The binder covered a stretch of beta strands, an adjoining helix and nearby loops on the bacterial UPF0250 protein PG1C_00135. Every structure and binding outcome described here was predicted computationally, and none was measured.

Target sequence: MDKPTLIDFPCDFPLKIMGAHADDFAQTIASVVIKHAPEFDAATMTMRPSRAGNYLALTCTVRATSQTQLDALYLELGAHPMVKVVL

Starting nanobody (VHH): EVQLVESGGGLVQAGGSLRLSCAASGFTVSSYPMYWYRQAPGKQRVVVASIYSIGRTIYSNSVKGRFTISRDNAKNTVYLQMNSLKPEDTAVYYCARFSWEDDEFDEHWGQGTQVTVSS

The two are predicted to dock like this:
Amino acid sequence: MDKPTLIDFPCDFPLKIMGAHADDFAQTIASVVIKHAPEFDAATMTMRPSRAGNYLALTCTVRATSQTQLDALYLELGAHPMVKVVL
Amino acid sequence: EVQLVESGGGLVQAGGSLRLSCAASGFTVSSYPMYWYRQAPGKQRVVVASIYSIGRTIYSNSVKGRFTISRDNAKNTVYLQMNSLKPEDTAVYYCARFSWEDDEFDEHWGQGTQVTVSS
């Protein structure tokens, strides 16, 4: 079995957040990211629709300062009703 | 063809342990984030644990400290070690892989394995 790999903090960490298409998806997810990473600039977030338009993929690059911070962000995003998965 | 096959479920008394296995084919498990979900009767499927390609693991608050996700890259298999089981852990457990490639979202699920925890 592989041991878990430790991330060197602080770092710029890209998150990809996927959900069903909704007009307020980007704004809602940006608010969750800012809660955990207050320095996140929502203007740097990118959004791409899936080819059929049924899904949206957001990329948020956050300044991650600890494993605890990053885990809490992943958990809240992954439990969010608008979010299908965090990659 | 991507396939995921779960095994290791069963009936266990509260406080007991089980280890679930997810045998993967058609891709390399270390190249993708891999997930364990569970679905209790009448409930939505929810994530319980994930392991990312770099080896980082994330757990839901309800299982943290009791469950451990791991993988064996030589066997192309993901595991969920479940300790200190509670009746509320009763569910069908699913292994999943997700990807975003060429602007398409792909999801692959196993058929699930039943875990029943008696009080």
């Amino acid at each position: 079995m592989d041991k878990p790999t430790l991330i060197d903090f602080p770092c710029d960490f890209p998150l990809k957040i996927m959900g069903a298409h909704a007009d307020d998806f980007a704004q809602t997810i940006a608010s969750v990211v800012i809660k955990h990473a207050p320095e996140f600039d929502a203007a740097t977030m990118t959004m791409r629709p899936s080819r059929a338009g049924n899904y949206l993929a957001l990329t948020c690059t956050v300044r991650a300062t600890s494993q605890t911070q990053l885990d809490a962000l992943y958990l809240e995003l992954g439990a969010h009703p608008m979010v299908k998965v965090v990659l | 063809e991507v396939q995921l096959v779960e095994s290791g479920g069963g009936l266990v008394q509260a406080g007991g342990s089980l280890r679930l296995s997810c045998a993967a084919s058609g891709f390399t498990v270390s190249s993708y984030p891999m997930y364990w979900y569970r679905q209790a009767p009448g409930k939505q499927r929810v994530v319980v644990a994930s392991i990312y390609s770099i080896g980082r693991t994330i757990y839901s608050n309800s299982v943290k400290g009791r469950f451990t996700i791991s993988r064996d890259n030589a066997k192309n298999t993901v595991y969920l070690q479940m300790n200190s089981l509670k009746p509320e852990d009763t569910a069908v457990y699913y292994c999943a892989r997700f990807s975003w490639e060429d602007d398409e979202f792909d999801e692959h699920w196993g058929q699930g394995t039943q875990v029943t925890v008696s009080s």

Numbering runs sequentially along each chain, without an antibody scheme. At the start, binder Pro33 and Tyr35 in CDR1 met the target strand from Val85 to Leu87, and CDR2 reached from there to the helix bearing target Leu70, Asp71 and Tyr74. CDR3 placed aromatic rings around target Met18 and Val85, and acidic side chains against target Arg48, Arg51 and Lys84. Each candidate was made from the incumbent, the best design so far.

## Candidate 1

Tyr35Val/Ile54Leu/Phe98Ile ranked far lower than the starting design, and no reliable complex emerged. Binder Tyr35 and Phe98 (CDR3) had both rested on target Val85, with Tyr35 also hydrogen-bonding to the Val86 backbone, while Ile54 (CDR2) only grazed target Ile7. Removing the rings may have undermined the strand contact, but the mutations were not tested separately.

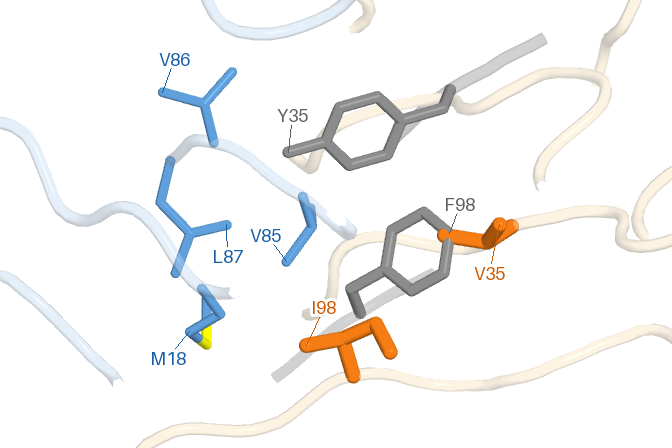
Phe98Ile and Tyr35Val beside target Met18, Val85, Val86 and Leu87, with old side chains gray, new ones orange and target residues blue. These views use one predicted model apiece and draw its polar contacts as dashes; the discussion ignores those that don't recur across predictions.

## Candidate 2

Glu107Trp in CDR3 brought a large predicted loss. The glutamate had formed a salt bridge with target Lys84, and with tryptophan there the binder could not be placed confidently. The lost charge pair, the added bulk or both could have been responsible.

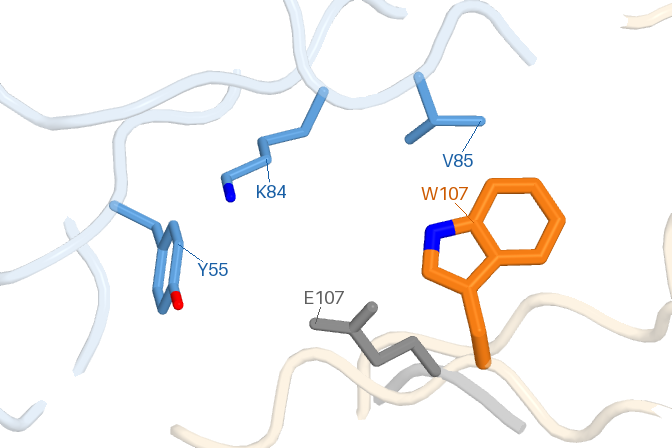
Glu107Trp near target Tyr55, Lys84 and Val85.

## Candidate 3

Ile54Asn was predicted to bind more tightly and became the incumbent. Isoleucine at this CDR2 position had only brushed target Ile7, whereas asparagine settled against Thr5 in the same loop. Binder Trp100 meanwhile lost its packing with target Lys16. A small polar amide may have suited the threonine's surroundings better than a little-used hydrophobic group.

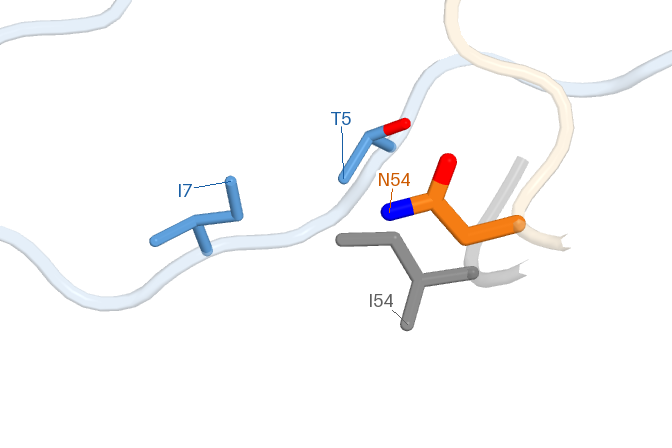
Ile54Asn with target Thr5 and Ile7.

## Candidate 4

Ile51His/Asn54Val/Trp100Leu was predicted to be strongly deleterious, leaving the binding mode unresolved. In CDR2, Ile51 had scarcely reached target Asp2, and Asn54 had lain against Thr5. In CDR3, Trp100 had spanned target Met18, Pro49, Ser50 and Ala57, making its replacement a plausible but unisolated cause.

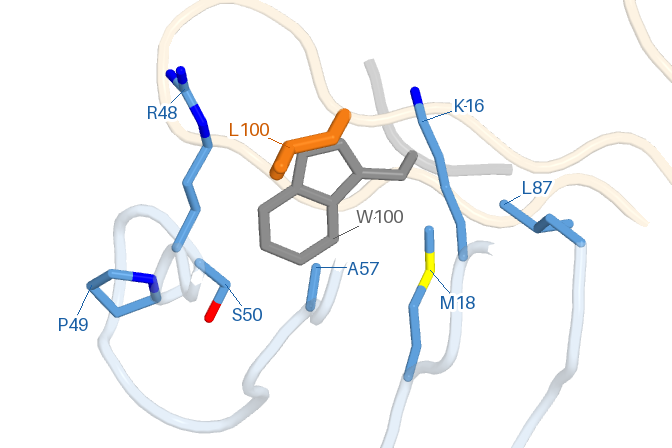
Trp100Leu among target Met18, Pro49, Ser50 and Ala57.

## Candidate 5

Arg56Tyr in CDR2 ranked higher and was carried forward. Arginine had lain against target Leu70 and Tyr74 and formed a salt bridge with Asp71. Tyrosine kept that packing, added Ile7 and Gln67, and hydrogen-bonded to both the side chain and backbone of Asp71. Its ring probably filled the space beside the helix better while its hydroxyl preserved a polar link.

Elsewhere, binder Tyr52, Ile58 and Trp100 gained packing with target Val86, Asp71 and Lys16, respectively. Binder Asn54 no longer rested on target Thr5, and a salt bridge from binder Arg71 to target Asp2 disappeared.

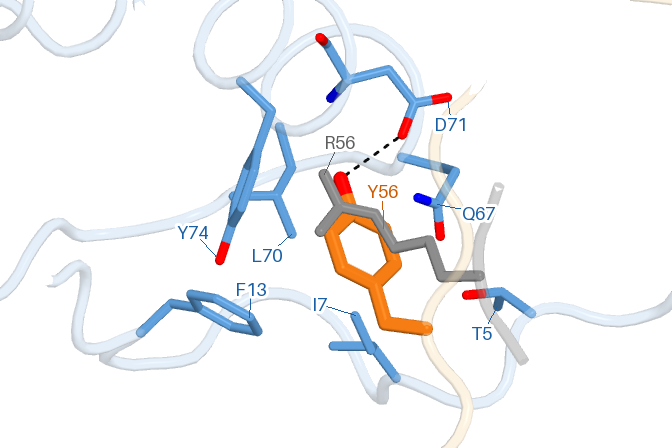
Arg56Tyr beside target Ile7, Gln67, Leu70, Asp71 and Tyr74.

## Candidate 6

Thr57Ile was predicted to be neutral, so the incumbent stayed. This CDR2 threonine had marginal contact with target Asp71, and isoleucine only skimmed Asp71 and Lys3. Neither side chain seemed engaged enough to matter.

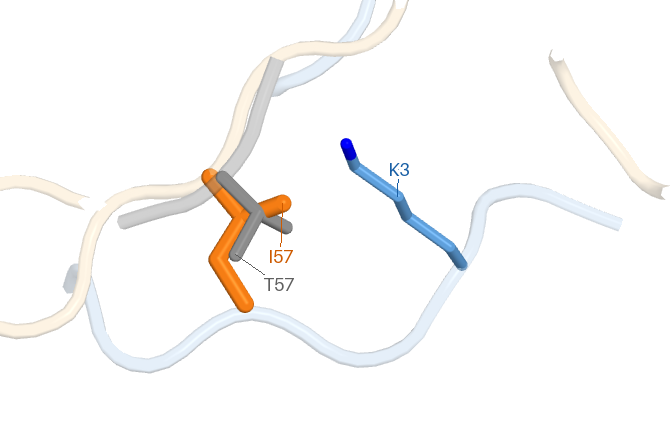
Thr57Ile near target Lys3.

## Candidate 7

With Asp103Ser in CDR3, the nanobody was predicted to bind more weakly. Serine retained the backbone-to-backbone hydrogen bond with target Arg51 but gave up the salt bridge to Arg48, and binder Trp100 lost its packing against target Tyr55. The negative charge therefore appeared useful beyond the backbone pairing.

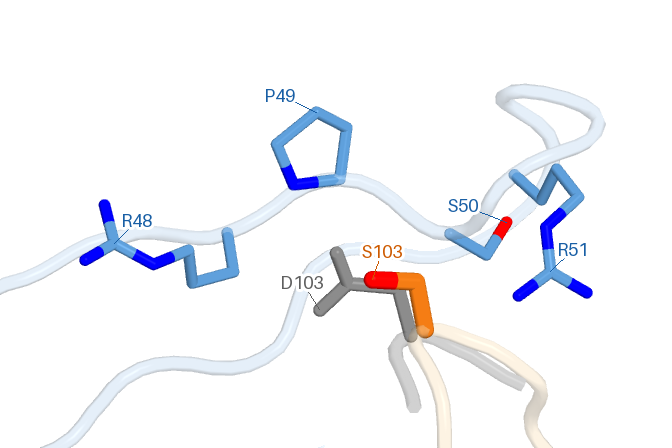
Asp103Ser alongside target Arg48, Pro49, Ser50 and Arg51.

## Candidate 8

Phe105Met in CDR3 ranked lower than the incumbent. Methionine kept the ring's contacts with target Met18, Tyr55 and Lys84 but missed Val85. Binder Tyr52, Ile58 and Trp100 also lost packing with target Val86, Leu75 and Pro49, respectively. New hydrogen bonds from binder Glu104 to target Ser50 and the Ala52 backbone apparently did not compensate. A flat, rigid ring may have fitted this patch better than a flexible chain.

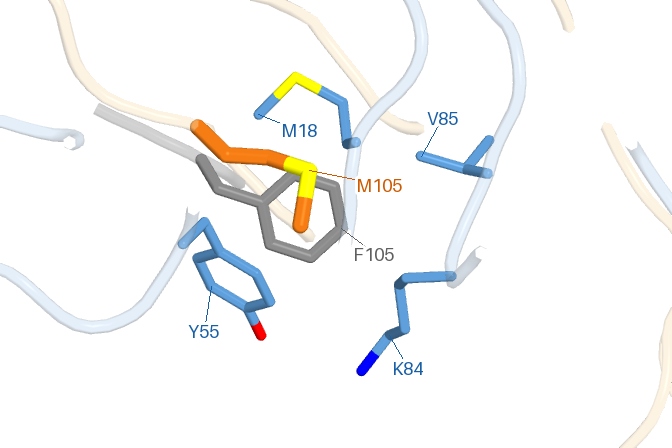
Phe105Met with target Met18, Tyr55, Lys84 and Val85.

## Candidate 9

Tyr56Ser produced a large predicted loss. The tyrosine's packing against target Ile7, Gln67, Leu70 and Tyr74 vanished along with its hydrogen bonds to Asp71, leaving a faint contact with Thr5. Binder Tyr52 and Ile58 also lost packing with target Val86 and Leu75. Serine still offered a hydroxyl but was probably too short to bring it to the helix.

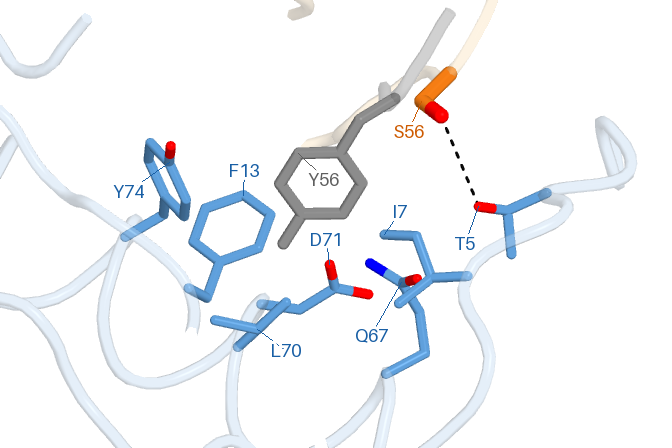
Tyr56Ser among target Thr5, Ile7, Leu70, Asp71 and Tyr74.

## Candidate 10

Tyr52Phe/Trp100Pro/Asp102Gly ranked far lower and gave no trustworthy arrangement of the chains. In CDR2, phenylalanine lacked the hydroxyl of Tyr52, a residue that had hydrogen-bonded to the target Val86 backbone. In CDR3, proline removed the broad ring over target Met18, and glycine may have loosened the backbone that bonded to target Arg51. Any of these could have contributed.

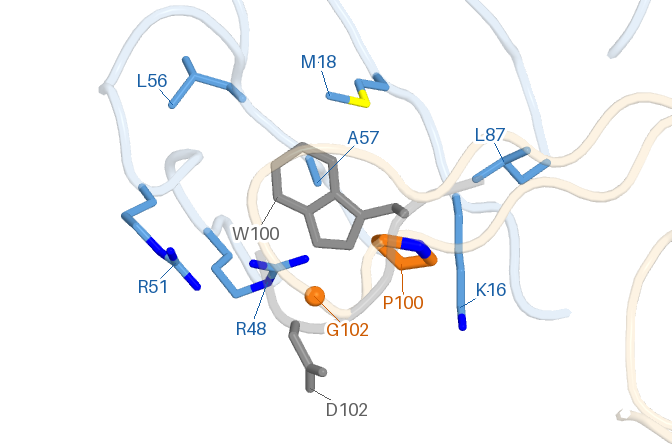
Trp100Pro and Asp102Gly near target Lys16, Met18, Arg48 and Arg51.

## Candidate 11

Ser99Tyr in CDR3 was predicted to be deleterious. Both side chains merely grazed target Leu87, so the local contacts did not explain the result. Binder Tyr52 and Trp100 lost packing with target Val86 and Tyr55, which hinted that the extra bulk disturbed its neighbors.

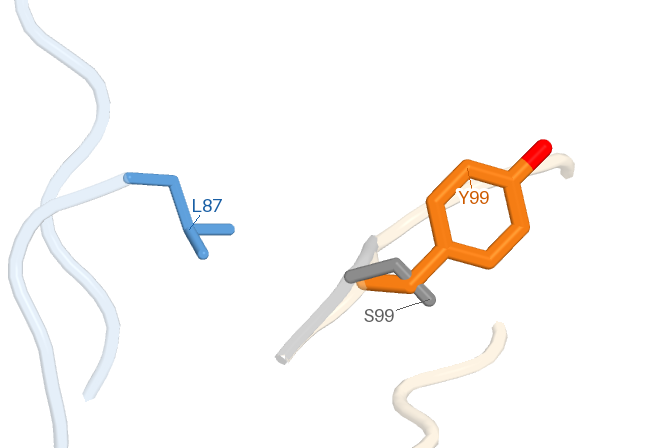
Ser99Tyr beside target Leu87.

## Candidate 12

Asp102Arg left the ranking essentially unchanged and was not kept. A hydrogen bond from this CDR3 residue's backbone to target Arg51 gave way to a glancing contact. Tolerance of a charge reversal suggested that this aspartate, which had formed no salt bridge, contributed little through its charge.

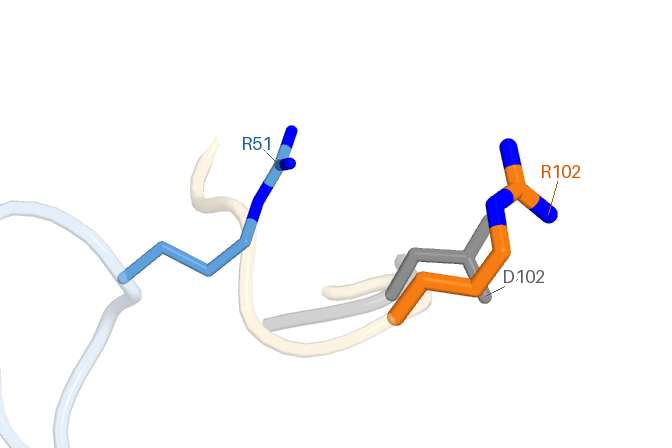
Asp102Arg next to target Arg51.

## Candidate 13

Ser53Pro/Thr57Ile/Ile58Leu, all in CDR2, gave a predicted gain and became the incumbent. Position 53 had no consistent target contact before or after, and Ile57 only brushed target Lys3, Gln67 and Asp71. Leu58 covered target Asp71, Tyr74 and Leu75 as isoleucine had, while binder Tyr52 lost packing with target Val86.

These contacts did not account for the gain. Proline might have stiffened the loop, or leucine might have fitted the helix better. Thr57Ile had been neutral alone, and neither of the others was isolated.

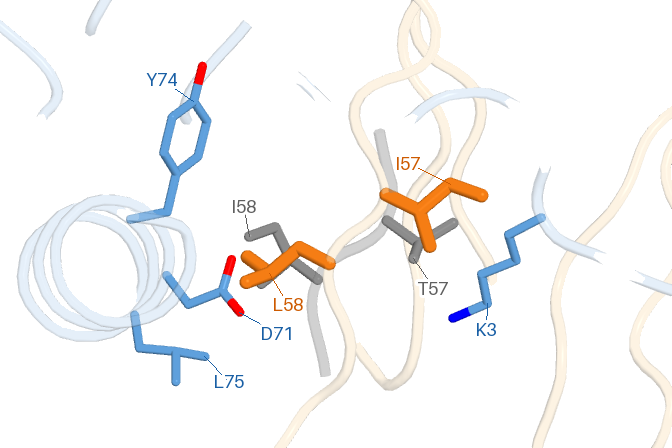
Ile58Leu and Thr57Ile with target Lys3, Asp71, Tyr74 and Leu75.

## Candidate 14

Pro33Trp/Leu58His/Trp100Phe was predicted to bind far more weakly, and its placement on the target was uncertain. It put a bulky ring where Pro33 had met target Leu87, a polar ring where Leu58 had covered the helix, and a smaller ring where Trp100 had covered target Met18. Their separate effects remained unknown.

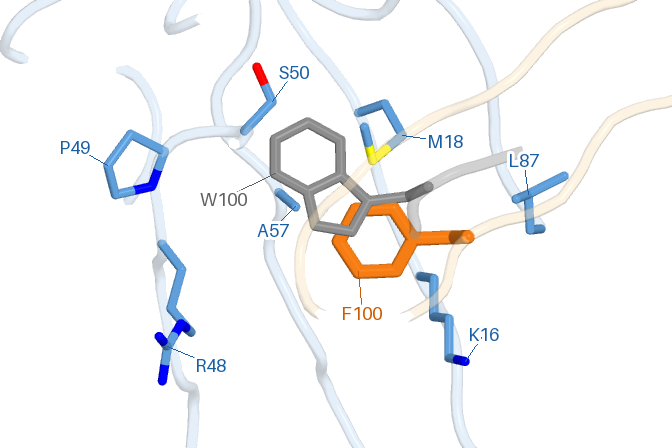
Trp100Phe amid target Lys16, Met18, Arg48, Pro49, Ser50 and Ala57.

## Candidate 15

Trp100Met ranked lower. Methionine still reached target Met18, Ser50 and Ala57 but no longer covered Lys16, Arg48 or Pro49, although binder Asp103 gained packing with target Arg51. This single mutation suggested that tryptophan's broad surface mattered beyond simple hydrophobicity.

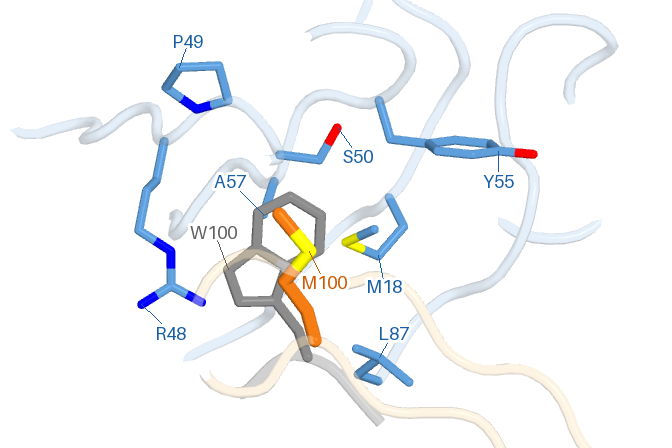
Trp100Met beside target Met18, Arg48, Pro49, Ser50 and Ala57.

## Candidate 16

For Trp100Leu/Asp102Gly/Phe105Glu, the predicted loss was large, and no dependable complex was obtained. Both CDR3 rings that had shared target Met18 were removed, and glycine replaced the aspartate beside target Arg51. Reduced packing, a looser loop and a charge on a partly nonpolar patch were all possible causes.

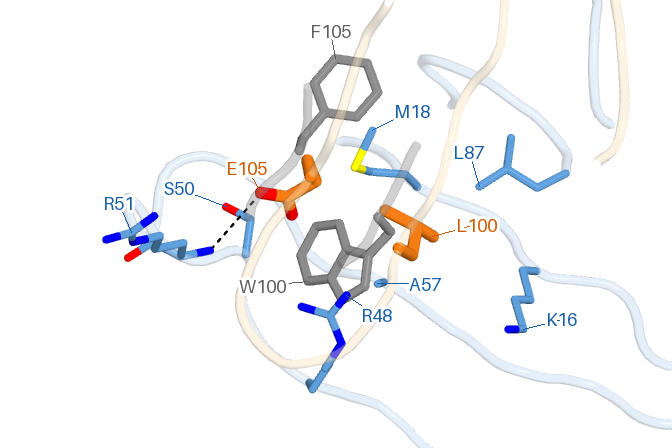
Trp100Leu and Phe105Glu near target Lys16, Met18, Arg48, Arg51 and Ala57.

## The resulting design

Candidate 13 was the best overall. It carried Ser53Pro/Ile54Asn/Arg56Tyr/Thr57Ile/Ile58Leu, all in CDR2, ranked far higher than the start and had a confidently predicted interface.

Final sequence: EVQLVESGGGLVQAGGSLRLSCAASGFTVSSYPMYWYRQAPGKQRVVVASIYPNGYILYSNSVKGRFTISRDNAKNTVYLQMNSLKPEDTAVYYCARFSWEDDEFDEHWGQGTQVTVSS

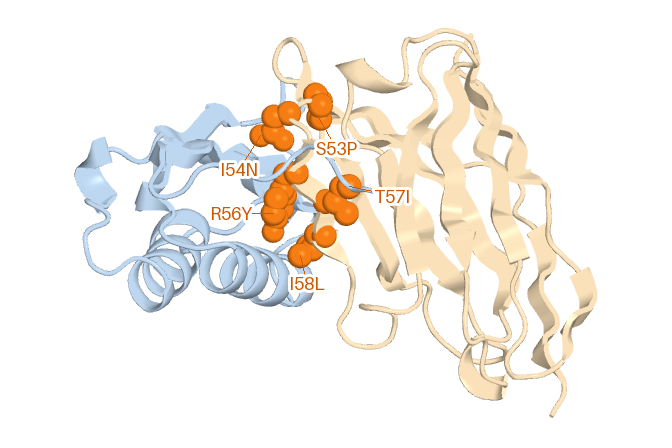
The final complex, with the target pale blue, the binder pale orange and side chains that differ from the start as orange spheres.

Against the target helix, the predictions favored tyrosine at binder position 56, which in the final model lay against target Ile7, Phe13, Leu70 and Tyr74 and hydrogen-bonded to Asp71. Asparagine was preferred to isoleucine at 54, while Pro53, Ile57 and the aliphatic Leu58 were supported only as a set.

Over the strands, they favored broad aromatics, Trp100 and Phe105, around target Met18, with acidic Asp103 and Glu107 facing target Arg48 and Lys84. Binder Pro33, Tyr35, Tyr52 and Phe98 lined target Val85 to Leu87, and Glu104 paired with target Arg51, though none of these was mutated alone.

The predictions argued against serine at 56 or 103, methionine in place of the rings at 100 or 105, and bulky aromatics at 99 or 107. Overall, they favored retaining the aromatic and salt-bridging residues of CDR3 while adjusting CDR2 against the helix and its neighboring loop.